Designing a minibinder against a bacterial VOC domain-containing protein

Charged side chains are comfortable in water, so a binder that covers them must offer partners in return. The site on this bacterial VOC domain-containing protein poses that problem with a helix rich in charged and polar residues, flanked by patches that include cysteine, proline and tyrosine.

Target sequence: MQKFVHHICIQTNRYEESLQFYRDVLGFELINESPNFHGRHYNSWLRLGGFCIELQTGKIGETLRGVDRDTEGIVHLCLWVDDLDREVENIKQCGCELILKNNQEIYKVENGRLCKLIAPEGTIIELRDNQGI

Starting binder, 93 residues: MEELDPLEALRAASWELALKTRDPELKADYIEALKLMRMLRHGMISEEEFSRRFAALPSYDELVEAFRRYLRRRGFGGFRFRRGGFDFRFRRR

Co-folded model of the target and the binder:
Amino acid sequence: MQKFVHHICIQTNRYEESLQFYRDVLGFELINESPNFHGRHYNSWLRLGGFCIELQTGKIGETLRGVDRDTEGIVHLCLWVDDLDREVENIKQCGCELILKNNQEIYKVENGRLCKLIAPEGTIIELRDNQGI
Amino acid sequence: MEELDPLEALRAASWELALKTRDPELKADYIEALKLMRMLRHGMISEEEFSRRFAALPSYDELVEAFRRYLRRRGFGGFRFRRGGFDFRFRRR
Repeated sequence: MQKFVHHICIQTNRYEESLQFYRDVLGFELINESPNFHGRHYNSWLRLGGFCIELQTGKIGETLRGVDRDTEGIVHLCLWVDDLDREVENIKQCGCELILKNNQEIYKVENGRLCKLIAPEGTIIELRDNQGI
Repeated sequence: MEELDPLEALRAASWELALKTRDPELKADYIEALKLMRMLRHGMISEEEFSRRFAALPSYDELVEAFRRYLRRRGFGGFRFRRGGFDFRFRRR
């Protein structure tokens, strides 16, 4: 294999909330956290399987612009899960809200089921129980 | 039985409160608790300074009770929250 997707970088104005969300709600492992990282208060590496997220604050003294629906770029991050019903129950028990479609939290697509929620920094997170495209 | 890191348990319990509350003032207080734990982990404040500032939080009693509930759910009932040399390194019973 000559290349693979190593990570994405997520910047957030709500670092504490984002960090805990990816750890406790989505199950990422915190590998390393660096304070005072290149003019930022914090930078952390999170891992889930073979994929990483680099999570960081904005530069000290700056406020990041929020996410808009009409902004080009990454729309969502998708995780495959083996038991979608269990994941949804855990998410709700944590107090997170799921995005509704036709008044449903889980909805069927051609090759399975999925749900969506919004991370503290505004990233849309999709969970699905099949790997089909 | 798994080993338990009391500081990690306190973090997780505090986050549960922060995630569930709809009161912005309470949420900010729980987030401050999480910030203090981060500072302690990185050596930015001493255990003594952490203990003082954590105990001064308006939601201190709620945070300690959430911590105790978290421990009970994991089978670590009977542990005491302590201030001092072993503040957050409880032994499992």

Every structure and effect on binding described here is computed rather than measured. Each trial mutates the working design, the best binder so far, and its mutations are carried forward only if the variant ranks better. Mutated positions always belong to the binder.

Trial 1 changes R to G at position 38 and R to E at position 41, both in helix 2. R38 forms salt bridges with target E16 and E33 and lies against target Y15 and Y42, while R41 has no regular partner. The variant ranks far worse and cannot be placed reliably. Removing a positive side chain and adding an acid probably suits this acidic patch poorly, and glycine may also loosen the helix.

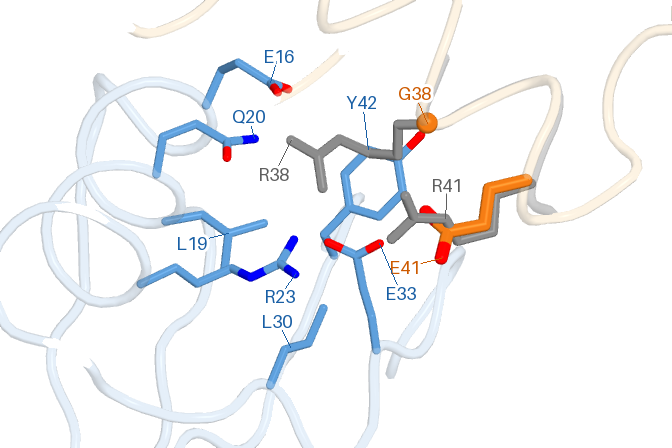
R to G at position 38 and R to E at position 41, overlaid on the earlier pose near target E16 and E33, with old side chains gray, new ones orange and target residues blue. Here and below, any dashes link polar atoms that lie close in one sampled model; a bond that most other predictions lack is treated as absent in the text.

Trial 2 combines S to A at position 14, L to Y at position 19, I to L at position 31 and H to Q at position 42. S14 has no lasting contact, L19 rests on target C94 and C96, and I31 on target E16 and E17. H42 hydrogen-bonds to target E33 and touches target P35. Predicted binding is greatly reduced, with no dependable pose to show which mutation matters.

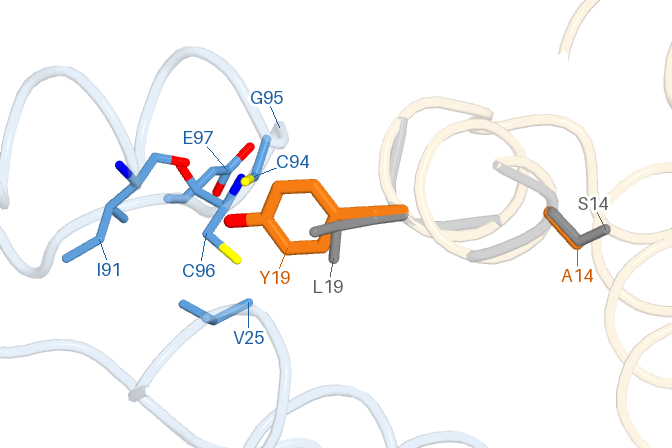
L to Y at position 19 and S to A at position 14, overlaid near target V25, C94 and C96.

Trial 3 changes L to N at position 19, the helix 1 contact with the target cysteines, and R to V at position 38, the partner of two target glutamates. The calculation strongly disfavors the pair. Placement is uncertain, but asparagine offers less nonpolar surface and valine cannot form salt bridges, so either could contribute.

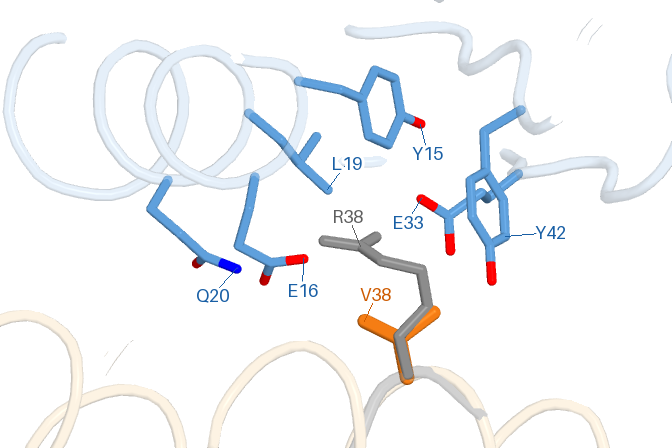
R to V at position 38, overlaid near target Y15, E16, E33 and Y42.

Trial 4 pairs L to Y at position 19, on the target cysteines, with H to D at position 42, beside target E33. It ranks far worse and has no convincing pose. Aspartate may repel that glutamate, and tyrosine may be too bulky for the leucine's place.

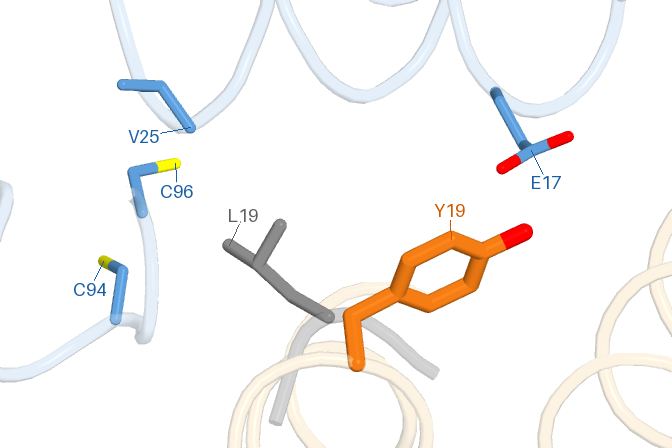
L to Y at position 19, overlaid near target V25, C94 and C96.

Trial 5 changes H to N at position 42, the hydrogen-bond partner of target E33, and D to P at position 61, outside the interface in helix 4. Predicted binding is reduced. N42 keeps the hydrogen bond and the contact with target P35, but L19 leaves target C96, K20 loses its bond to the target Q93 backbone, and R38 fits less closely against target E33. The smaller side chain or a proline-distorted helix might shift the binder.

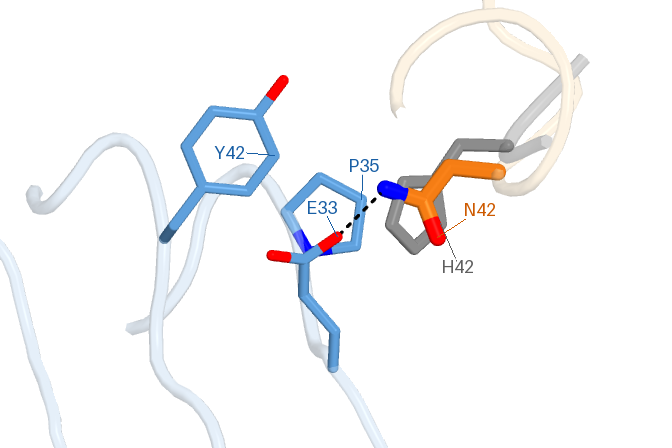
H to N at position 42, with target E33, P35 and Y42.

Trial 6 makes L to V at position 19 and K to Y at position 20. Both original residues touch target C94, and K20 also bonds to the target Q93 backbone. The variant ranks worse, with unreliable contacts. Valine's shorter reach and the loss of lysine's flexible hydrogen-bond donor are plausible causes.

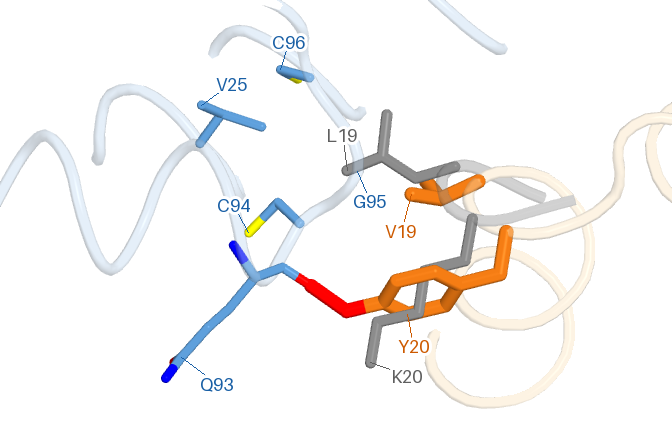
L to V at position 19 and K to Y at position 20, with target Q93, C94 and C96.

Trial 7 combines R to F at position 11, K to R at position 27, I to V at position 31 and K to L at position 35. R11 forms a salt bridge with target D24 and K27 with target E17. I31 lies across target E16 and E17, and K35 only grazes the former. Predicted binding is sharply reduced, and no clear pose emerges. Losing two positive charges beside acidic residues may be responsible.

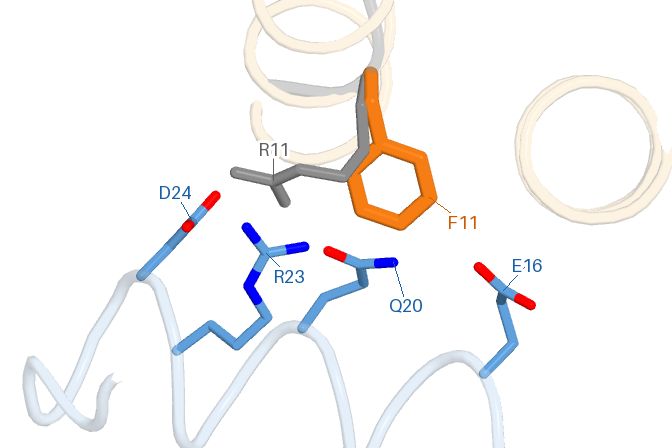
R to F at position 11, overlaid near target Q20, R23 and D24.

Trial 8 makes R to W at position 11, W to L at position 15, K to Y at position 27 and H to Q at position 42. W15 spreads over target E17, Q20, F21 and D24, while the other three each pair with a target acid. The set is strongly disfavored, its position unresolved. Giving up two salt bridges and the broad ring at position 15 probably costs more than the new aromatics supply.

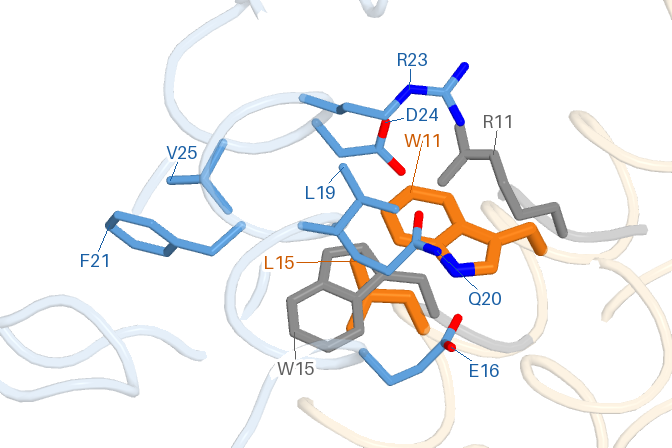
R to W at position 11 and W to L at position 15, overlaid near target Q20, F21 and D24.

Trial 9 changes R to Y at position 11 and K to V at position 20, replacing polar links to target Q20, D24 and Q93. The variant is predicted to bind much more weakly and lacks a trustworthy pose. Helix 1 may have lost its hold at two separate points.

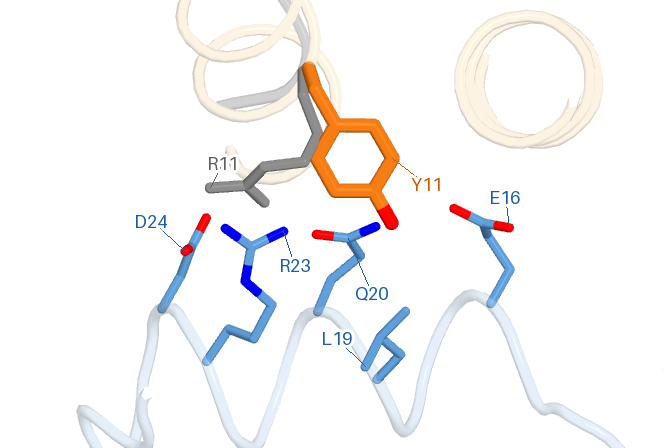
R to Y at position 11, overlaid near target Q20, R23 and D24.

Trial 10 combines L to Y at position 19, K to R at position 35, M to K at position 44 and E to A at position 65. L19 meets the target cysteines, K35 brushes target E16, loop residue M44 covers target P35, and E65 has no steady partner. The variant ranks worse. Its contacts are uncertain, though disturbing two nonpolar patches could explain the result.

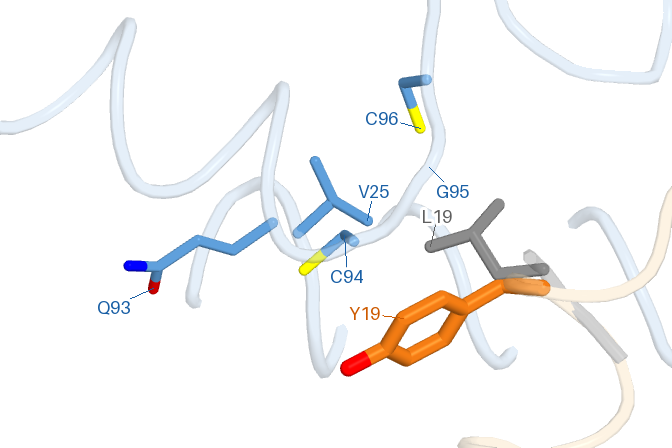
L to Y at position 19, with target V25, C94 and C96.

Trial 11 changes E to Q at position 8, which forms a salt bridge with target R23, and L to M at position 19, on the target cysteines. The calculation disfavors the pair and leaves the pose in doubt. Both mutations are conservative, but the missing charge or methionine's extra flexibility may still matter.

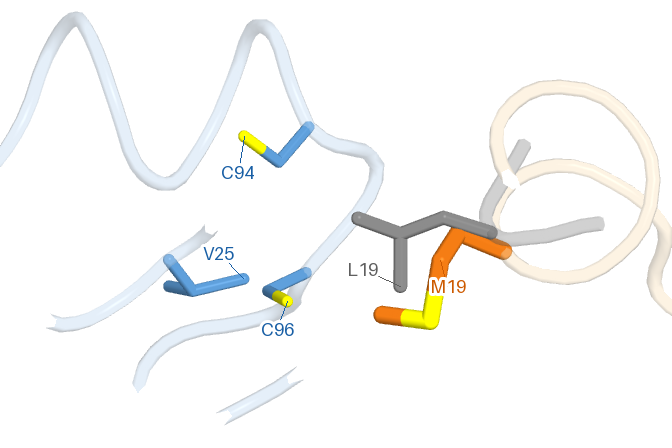
L to M at position 19, with target V25, C94 and C96.

Trial 12 makes R to Q at position 11, K to V at position 20, H to L at position 42 and M to V at position 44. Their target partners include D24, Q93, E33 and P35, respectively. Predicted binding is greatly reduced, without a settled pose, perhaps because polar links are removed across the whole interface.

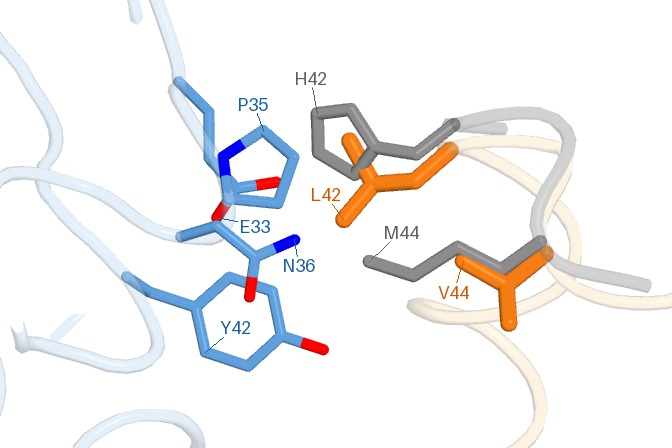
H to L at position 42 and M to V at position 44, with target E33, P35 and Y42.

Trial 13 pairs W to H at position 15, lying along the target helix, with H to D at position 42, bonded to target E33. It ranks far worse and cannot be positioned with confidence. A smaller ring and an acid facing another acid are both likely liabilities.

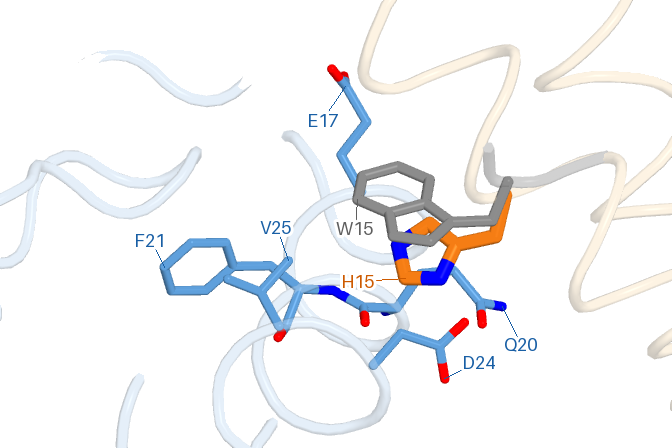
W to H at position 15, overlaid near target Q20, F21 and D24.

Trial 14 combines A to K at position 12, Y to Q at position 30, K to R at position 35 and M to A at position 37. A12 and K35 only skim target D24 and E16, respectively, and Y30 and M37 have no steady partners. The variant is predicted to bind much more tightly and becomes the working design.

Q30 now hydrogen-bonds to target Q20 and R35 lies against target E16, while K12 and A37 make no lasting contact. W15 trades target E17 for target V25 and C94, R22 bonds to the target Q93 backbone, and R11 releases target Q20. Better polar pairing and a more nonpolar seat for the tryptophan may explain the gain, but no single mutation can be credited.

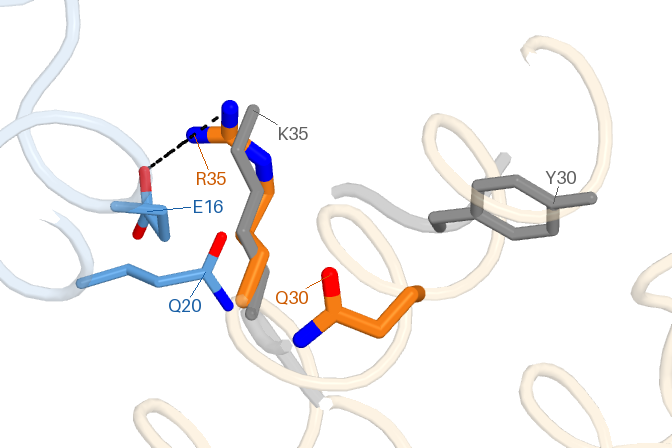
K to R at position 35 and Y to Q at position 30, with target E16 and Q20.

Trial 15 makes E to H at position 8, R to K at position 11, R to P at position 22 and I to M at position 31. In the new working design these meet target R23, D24, Q93 and E17, respectively. The set is strongly disfavored, with no reliable pose. Weakened salt bridges or a loop constrained by proline could be the cause.

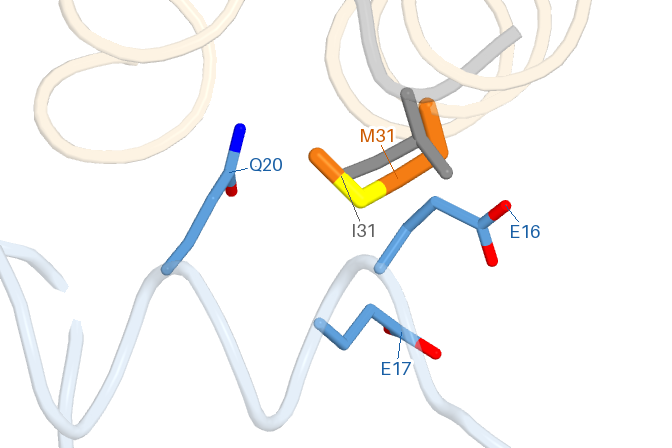
I to M at position 31, with target E16, E17 and Q20.

Trial 16 changes K to R at position 27, now hydrogen-bonded to target Q20, and R to W at position 38, which still bridges target E16 and E33. The variant ranks far worse, and its placement is unclear. Together with the glycine and valine trials, this suggests that position 38 needs charge as well as size, although it is never mutated alone.

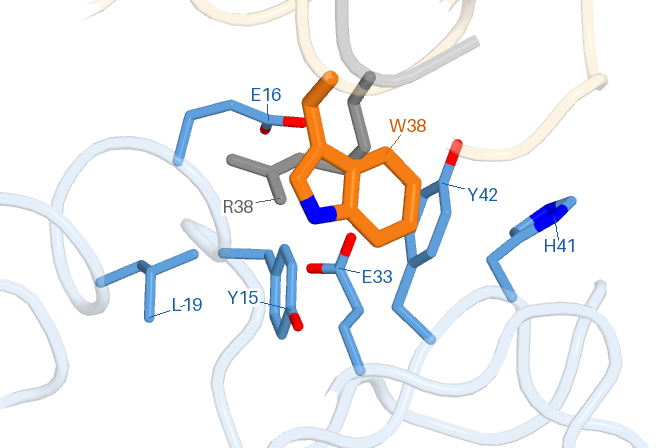
R to W at position 38, overlaid near target Y15, E16, E33 and Y42.

Trial 17 changes A to L at position 33 in helix 2 and G to D at position 78 in a loop, neither in steady contact with the target. Predicted binding is improved, and both mutations are kept. The new residues also stay off the target. Elsewhere, L34 regains contact with target E16, R11 no longer rests against target R23, and R22 loses its bond to target Q93. These contacts do not explain the gain; an effect on the binder's own fold is possible.

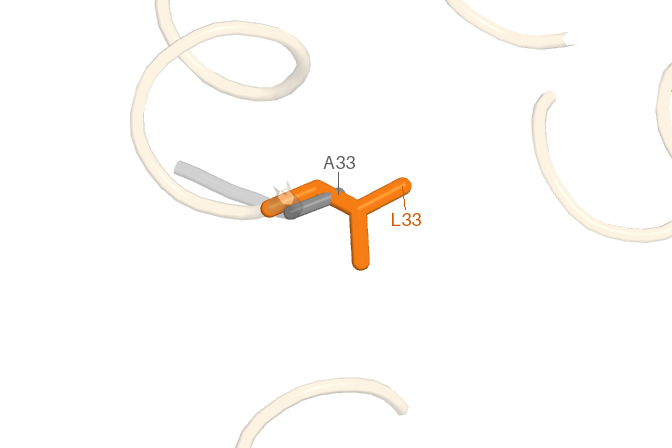
A to L at position 33, with no target residue close enough to draw.

The best design overall is that of trial 17, which also carries the four mutations of trial 14 and ranks far better than the start.

Final sequence: MEELDPLEALRKASWELALKTRDPELKADQIELLRLARMLRHGMISEEEFSRRFAALPSYDELVEAFRRYLRRRGFGDFRFRRGGFDFRFRRR

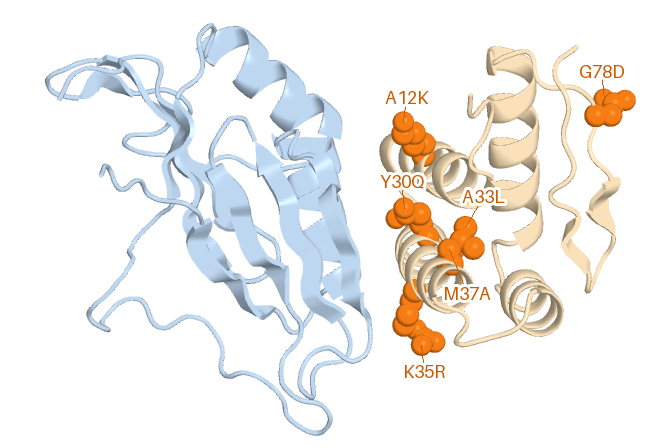
The final complex, with the target pale blue, the binder pale orange and side chains that differ from the start as orange spheres.

The predictions favor a binder that matches this target's charges and covers the nonpolar surface beside them. On helix 1, that means an acid at position 8 for target R23, arginine at 11 for target D24, a broad tryptophan ring at 15 over target Q20, D24, V25 and C94, and leucine at 19 against target C94. On helix 2, they favor glutamine at 30 for target Q20, aliphatic residues at 31 and 34 against target E17 and E16, and arginine at 35 beside target E16. Arginine at 38 bridges target E16 and E33, histidine at 42 bonds to target E33, and methionine at 44 in the following loop covers target P35 and Y42.

The calculation disfavors variants that remove the salt bridges, put an acid at position 42, shrink the ring at 15 or replace the leucine at 19. Because every trial changes several residues, these preferences are firmer as a pattern than at any one position.